Student: The target is a SAM domain-containing protein from Strongyloididae: MSRPYKINFHRPMCFWNANEVEAWLKIKKPKLALRYSGIFINNYVTGRVLVDLTEADLAEIGVNNHEERQELLVEIKKGRLTSDLDEMMKLKDI

The starting nanobody, numbered sequentially along its chain, is: QVQLVETGGGLVQPGGSLRLSCTASGFSFSSLNMTWYRQAPGKQRELVAVIFGSGRLTNYTDSVRGRFTISRDNTKNMVYLQMNSLKPEDTAVYYCNVRHSTSWGQGTQVTVSS

The predicted pose of the binder on its target:
């Protein structure tokens, strides 16, 4: 694994618990975490939900700003891609 | 004002099934996530399952995943919890609620005992 840094939760994003999702959001987007981490917890947004969220889902739970929804979706896609690449690198070593 | 009525509880043997129902009123039902909670004797109320307003996404605590299924019928303002493979540790009063509500219904008792 040659990535310069990553969130160190020892598993792909889709397996994260709610606390790991909150920690990730605080690291990646601290201003959005201040505003929205409570909503994520209250709607039990774990990794398996996080990776499947759409813009409509975010609006539904209370992220009412379009630009903030897009910002969150970009970070989610980046985290999914990182998880997928890490898993591919593990398979490559066999 | 939000009003929540839970039904469908009862006494069942381990391995049995029950289907809980929740009627919700006093809000636009289809736009709000709905959650089932439970409270066992001597314990704090805990989250069991959540369903998004459209019904598209659901989530569960690990202890019930694969055994319980949350669903909704927005035309009837109903939310359901299908509980299969019931265990004694599922014994509790079950409540439904919404994200913004501070009101709770009476709940419905589920008792799993041989």
């Amino acid at each position: 694994m040659s990535r310069p840094y990553k969130i160190n939760f020892h598993r792909p994003m889709c397996f994260w618990n709610a606390n790991e999702v909150e920690a990730w959001l605080k690291i990646k987007k601290p201003k959005l975490a201040l505003r929205y981490s409570g909503i994520f917890i209250n709607n039990y947004v774990t990794g398996r939900v996080l990776v499947d969220l759409t813009e409509a889902d975010l609006a539904e739970i209370g992220v009412n700003n379009h630009e903030e929804r897009q910002e969150l979706l970009v970070e989610i896609k980046k985290g999914r891609l990182t998880s997928d690449l890490d898993e591919m690198m593990k398979l490559k070593d066999i | 004002q939000v009003q929540l009525v839970e039904t469908g509880g009862g006494l069942v043997q381990p391995g049995g099934s029950l289907r809980l129902s929740c009627t919700a009123s006093g809000f636009s039902f289809s736009s709000l996530n709905m959650t089932w909670y439970r409270q066992a004797p001597g314990k704090q109320r805990e989250l069991v399952a959540v369903i998004f307003g459209s019904g598209r996404l659901t989530n569960y605590t690990d202890s019930v995943r694969g055994r319980f299924t949350i669903s909704r019928d927005n035309t009837k303002n109903m939310v359901y919890l299908q509980m299969n493979s019931l265990k004694p540790e599922d014994t509790a009063v079950y409540y439904c609620n919404v994200r913004h509500s501070t009101s709770w219904g009476q709940g419905t008792q589920v008792t799993v005992s041989s």

Tutor: Every structure here, and every gain, loss or tie, is computed rather than measured.

Student: Does Gly53→Val in the binder cost us any binding?

Tutor: Yes, predicted binding falls, so glycine stays. This CDR2 residue hydrogen-bonds through its backbone to the target's Glu60. Valine keeps that bond and also rests against the glutamate, but the binder's framework Thr61 loses touch with target Tyr44. The added bulk may shift how the nanobody sits.

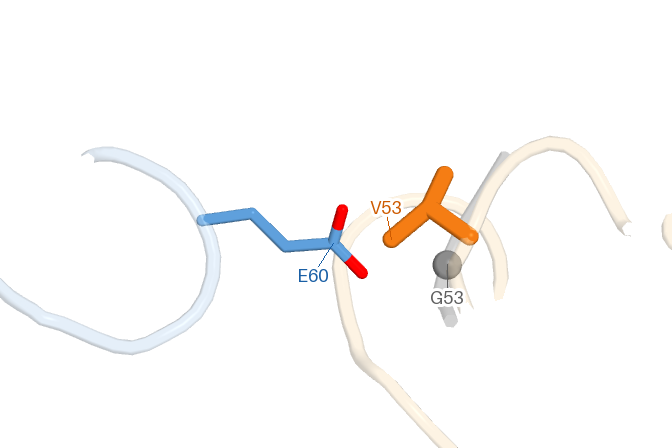
Gly53→Val beside target Glu60, with the old residue gray, the new one orange and the target blue. Here and below, any dashes link polar atoms that lie close in one sampled model; the description keeps to bonds found in a majority of the models.

Student: Tell me plainly whether Phe52→Lys helps or harms.

Tutor: It harms predicted binding severely. The CDR2 phenylalanine lies against the target's Val49, Leu53, Asp57 and Ile61, a mostly hydrophobic patch. The variant has no reliable bound arrangement, plausibly because burying a charge there is costly.

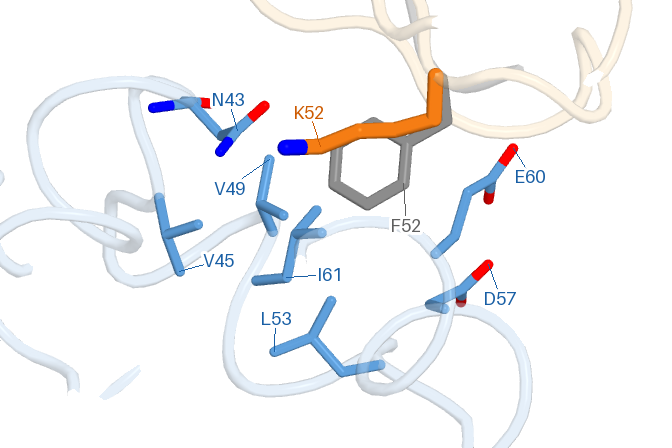
Phe52→Lys laid onto the parent's pose, near target Val49, Leu53, Asp57 and Ile61.

Student: Judge the Asn59→Asp variant: does binding drop?

Tutor: Yes, it drops in the prediction. Asn59, in CDR2, hydrogen-bonds to the target's Thr46 and Tyr44 backbone while touching Tyr44, Arg48 and Val49. Aspartate retains only the Thr46 bond and Arg48 contact, probably because it lacks the amide's hydrogen-bond donor. The binder's Thr35 and Tyr37 now reach target Tyr44, but its Thr61 and Arg99 lose packing.

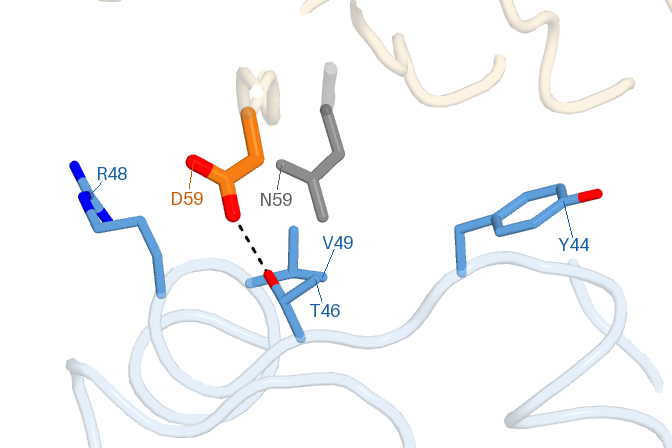
Asn59→Asp among target Tyr44, Thr46, Arg48 and Val49.

Student: Does the Leu57→Ile variant lose affinity?

Tutor: No, it gains predicted affinity and becomes the parent for the next trial. Leucine at this CDR2 position touches the target's Asp52 and Asp57, whereas isoleucine touches Val49 and Asp57. The binder's Arg56 gains a salt bridge to target Asp52, while its Phe52 gives up contact with Val49. Branching nearer the backbone may suit the hydrophobic valine and leave the aspartate free for arginine.

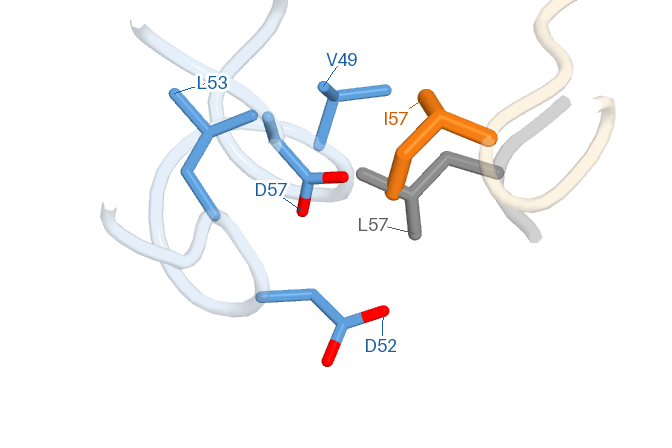
Leu57→Ile with target Val49, Asp52, Leu53 and Asp57.

Student: Does Asn33→Phe + Ser54→His bind more tightly than the parent?

Tutor: No, modelled binding is far weaker. In the parent, Asn33 of CDR1 hydrogen-bonds to target Asn43, and Ser54 of CDR2 to target Glu60. Rings may fit poorly where small polar groups made those bonds, but the variant cannot be placed with confidence, and neither mutation can be blamed individually.

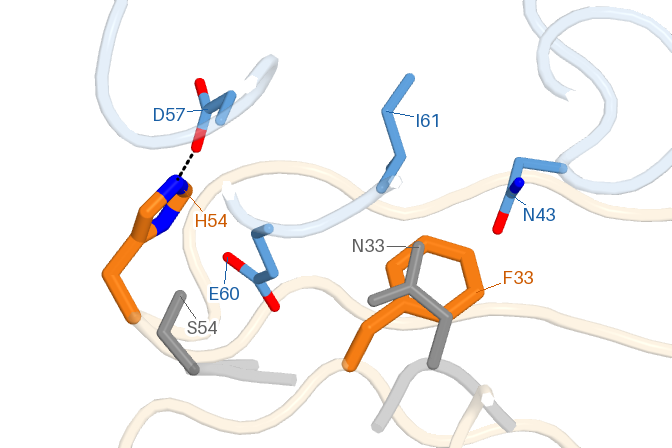
Asn33→Phe + Ser54→His near target Asn43, Asp57, Glu60 and Ile61.

Student: Compared with the parent, has Asn59→Met improved binding?

Tutor: No, predicted binding declines sharply, with no dependable complex. Methionine cannot reproduce the amide's hydrogen bonds to the target's Tyr44 backbone and Thr46. A longer, greasier side chain seems a poor substitute, even with target Val49 nearby.

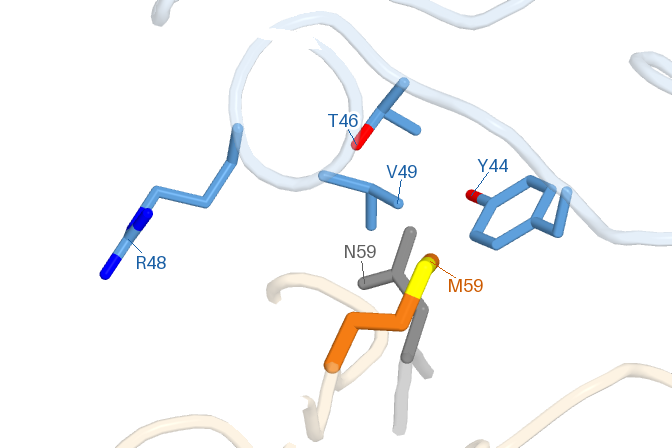
Asn59→Met with target Tyr44, Thr46, Arg48 and Val49.

Student: Does Val50→Ala + Gly53→Asp cost us anything?

Tutor: Yes, much of the predicted binding is lost, and the new contacts are uncertain. Alanine shortens a CDR2 side chain that leans on target Asn43. Aspartate puts a negative charge where the binder's backbone bonds to target Glu60, also negative. Lost packing, repulsion or both could be responsible.

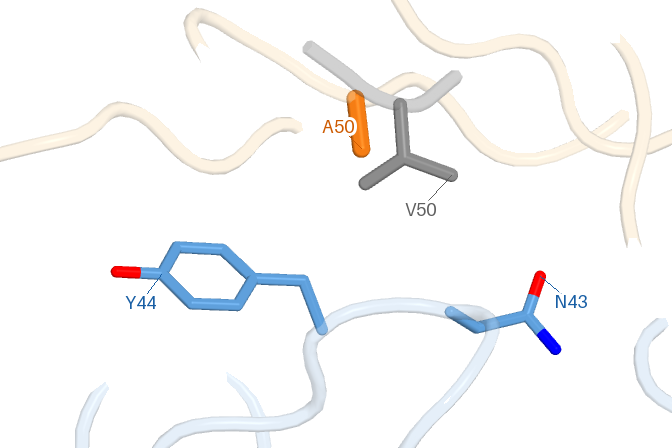
Val50→Ala beside target Asn43 and Tyr44.

Student: Does Asn33→Lys + Ile57→Ser help or harm?

Tutor: It does great harm to computed binding, leaving no trustworthy pose. Lysine replaces the short amide bonded to target Asn43 with a long charged chain, and serine removes the hydrocarbon covering target Val49 and Asp57. Either could unsettle the interface.

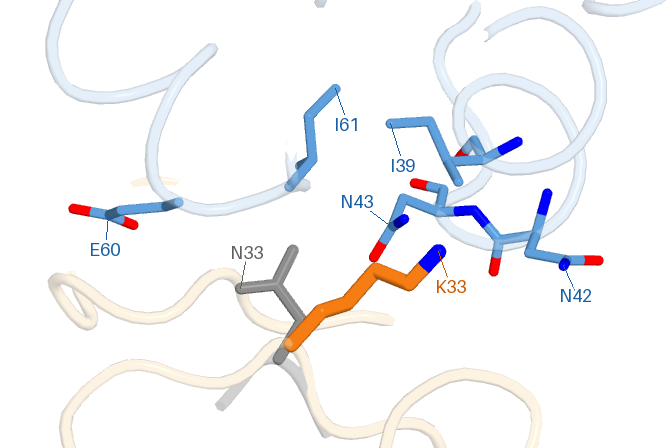
Asn33→Lys overlaid on the parent's pose, near target Asn42, Asn43, Glu60 and Ile61.

Student: Judge His100→Asn: does binding drop?

Tutor: No, it is predicted to hold steady, and the parent is unchanged. His100, in CDR3, hydrogen-bonds to target Asn42, which the new asparagine only grazes. That bond appears to contribute little.

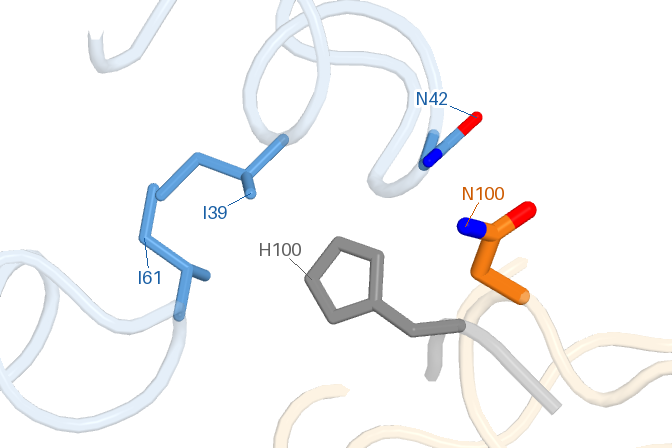
His100→Asn with target Ile39, Asn42 and Ile61.

Student: Does Arg56→Lys + Arg99→Phe lose affinity?

Tutor: Yes, the expected loss is large, and the binder's placement becomes unclear. Arg56, in CDR2, forms salt bridges with the target's Asp52 and Asp57 and bonds to the Asp52 backbone. Lysine keeps the charge but lacks the broad, flat head that can engage several partners. In CDR3, phenylalanine has no side-chain donor to replace Arg99's bond to the backbone of target Ile61. This trial cannot separate the two effects.

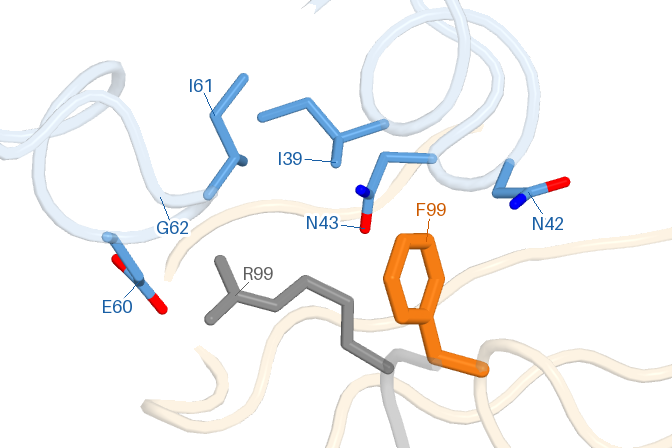
Arg99→Phe near target Asn42, Asn43, Ile61 and Gly62.

Student: Does His100→Gly bind more tightly than the parent?

Tutor: No, computed binding is essentially unchanged, so histidine stays. Glycine gives up the bond to target Asn42 and makes no lasting contact, while the binder's Val50 picks up target Tyr44. As with asparagine, the histidine looks dispensable in this parent.

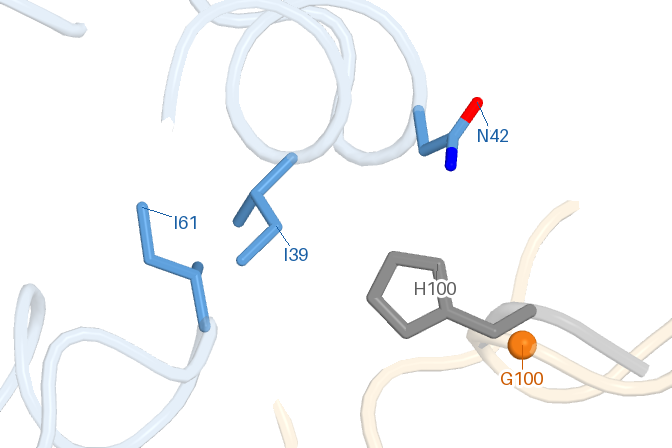
His100→Gly with target Ile39, Asn42 and Ile61.

Student: Has Val50→Tyr improved binding over the parent?

Tutor: No, predicted binding declines steeply. Valine fits against target Asn43, and a large aromatic ring may simply have no room there. The variant yields no convincing pose to confirm that.

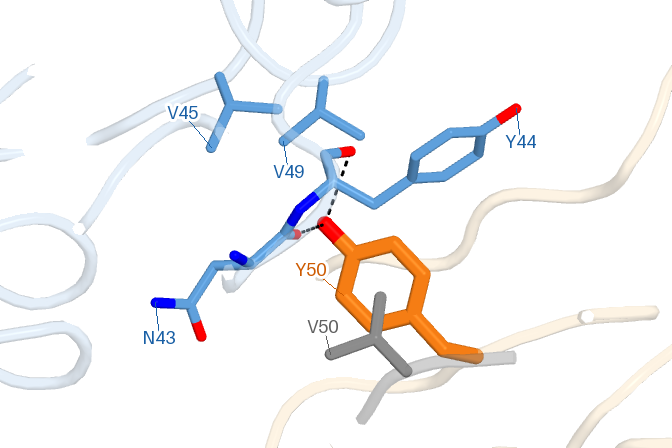
Val50→Tyr among target Asn43, Tyr44, Val45 and Val49.

Student: Does Arg99→Val cost us any binding?

Tutor: No, it gains predicted binding and becomes the parent. The arginine's hydrogen bond to the backbone of target Ile61 goes, but valine nestles against target Asn42, and the binder's His100 adds packing there too. A compact side chain may let CDR3 settle closer, without the cost of immobilizing a long, flexible arginine.

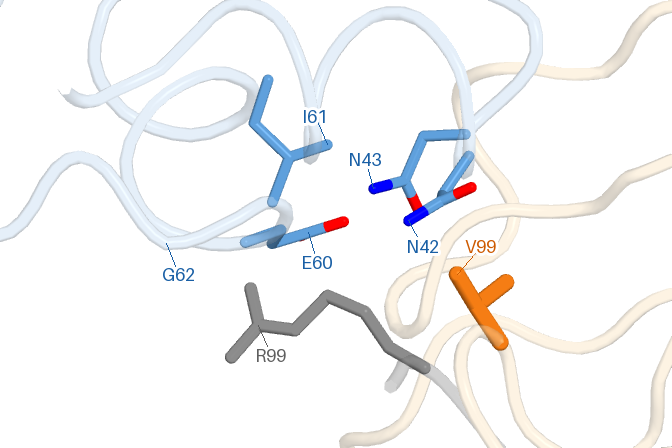
Arg99→Val near target Asn42, Asn43 and Ile61.

Student: Plainly, does Asn33→Thr + Phe52→Trp help or harm?

Tutor: It harms modelled binding. Threonine preserves the hydrogen bond to target Asn43. Tryptophan keeps phenylalanine's partners, adds the target's Val45 and Val49, and bonds to the Asn43 backbone. Other contacts appear too, but the binder's Arg56 loses its salt bridge to target Asp52, and its His100 leaves target Ile39. Those losses may matter, though the contacts do not clearly explain the decline.

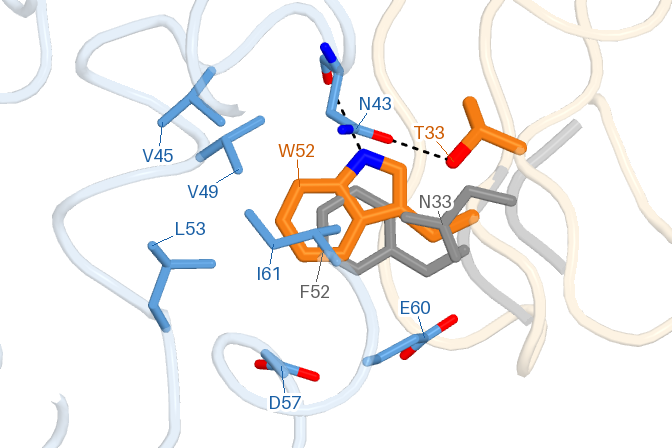
Asn33→Thr + Phe52→Trp with target Asn43, Val45, Val49, Leu53 and Ile61.

Student: Judge Val50→Ile + Asn59→Asp: does binding drop?

Tutor: Yes, it plunges in the prediction, with no reliable placement. Val50 only brushes the target's Asn43 and Tyr44 in this parent, while Asn59 still bonds to the target's Tyr44 backbone and Thr46. Aspartate alone is unfavorable in the starting design, so it probably contributes here; isoleucine's share is unknown.

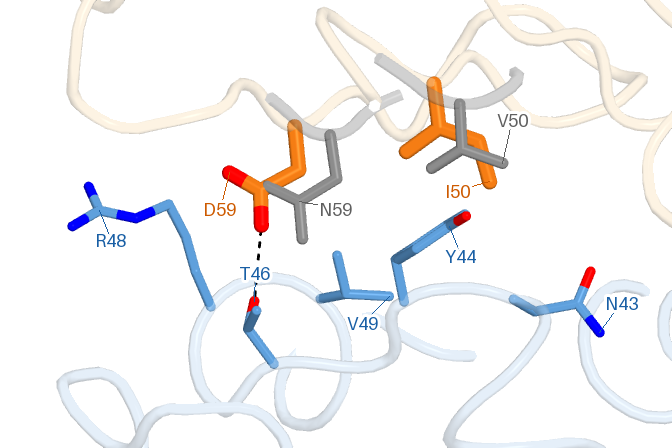
Val50→Ile + Asn59→Asp with target Asn43, Tyr44, Thr46, Arg48 and Val49.

Student: Does Asn59→Lys lose affinity?

Tutor: Yes, predicted affinity falls heavily, and no credible pose emerges. Lysine is probably too long to recreate the bonds to the target's Tyr44 backbone and Thr46, and it brings positive charge near target Arg48. With acidic, hydrophobic and basic replacements all faring worse, the short neutral amide seems to be what fits.

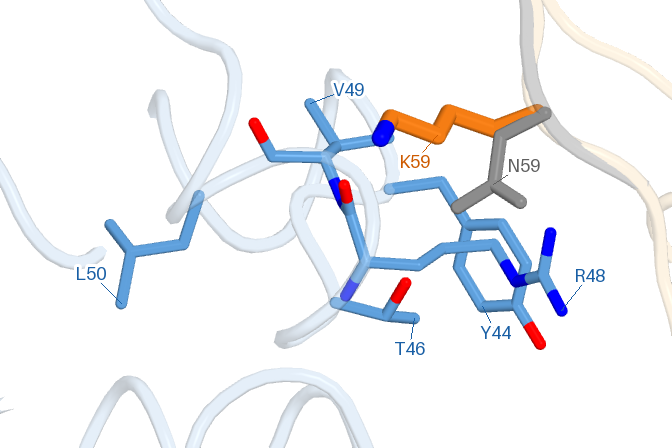
Asn59→Lys laid onto the parent's pose, near target Tyr44, Thr46, Arg48 and Val49.

Student: Does Ser54→Arg + His100→Asn bind more tightly than the parent?

Tutor: Yes, it is predicted to bind more tightly, and both mutations are kept. Where serine offers a hydrogen bond to target Glu60, arginine lies along the glutamate, forms a salt bridge and bonds to it through the backbone. Asn100 keeps histidine's hydrogen bond and packing with target Asn42 but loses target Ile39. Since His100→Asn alone is neutral in an earlier parent, the new charge pair is the likelier cause, though Ser54→Arg is never tried alone.

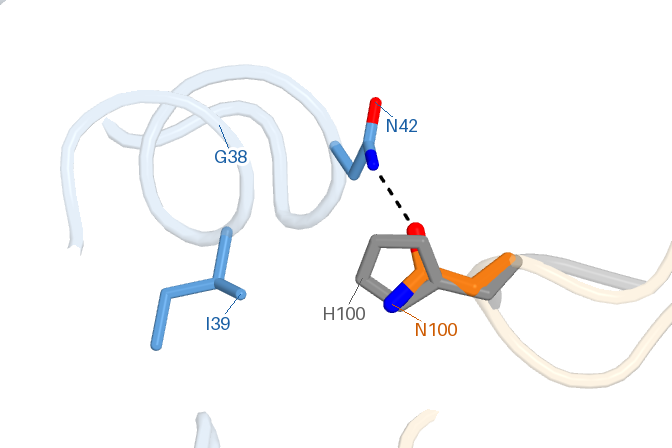
His100→Asn beside target Gly38, Ile39 and Asn42.

Student: Which design comes out best overall?

Tutor: The one carrying Ser54→Arg + Leu57→Ile + Arg99→Val + His100→Asn. Its predicted binding is far better than the starting design's, and its interface is modelled with confidence. Its sequence is: QVQLVETGGGLVQPGGSLRLSCTASGFSFSSLNMTWYRQAPGKQRELVAVIFGRGRITNYTDSVRGRFTISRDNTKNMVYLQMNSLKPEDTAVYYCNVVNSTSWGQGTQVTVSS

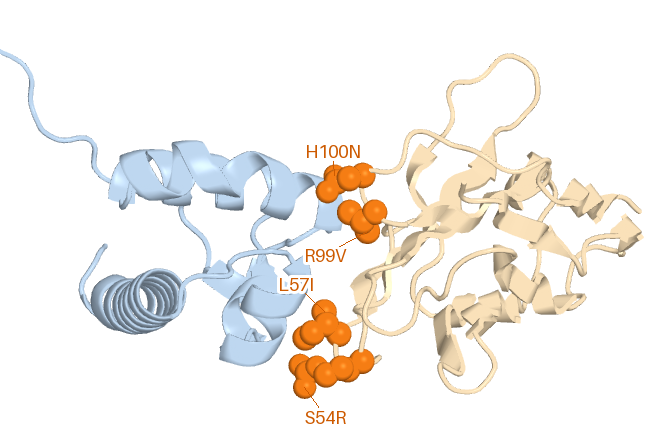
The whole final complex, with the target pale blue, the binder pale orange and side chains that differ from the start as orange spheres.

Student: What does this target want from a binder?

Tutor: The predictions favor an interface carried mainly by CDR2. On the binder, that means aromatic Phe52 against the surface around target Ile61, branched hydrophobic Ile57 against target Val49, and the Asn59 amide bonding to the target's Tyr44 backbone and Thr46. They also favor arginines facing the target's acids, with binder position 54 meeting Glu60 and position 56 meeting Asp52 and Asp57.

Around that core, the favored binder has compact Val99 against target Asn42 and keeps Gly53, Val50 and a small polar residue at 33, although 33 is only ever changed in pairs. Position 100 is comparatively tolerant. The predictions argue against lysine at 52, extra bulk at 50 or 53, and replacing Asn59.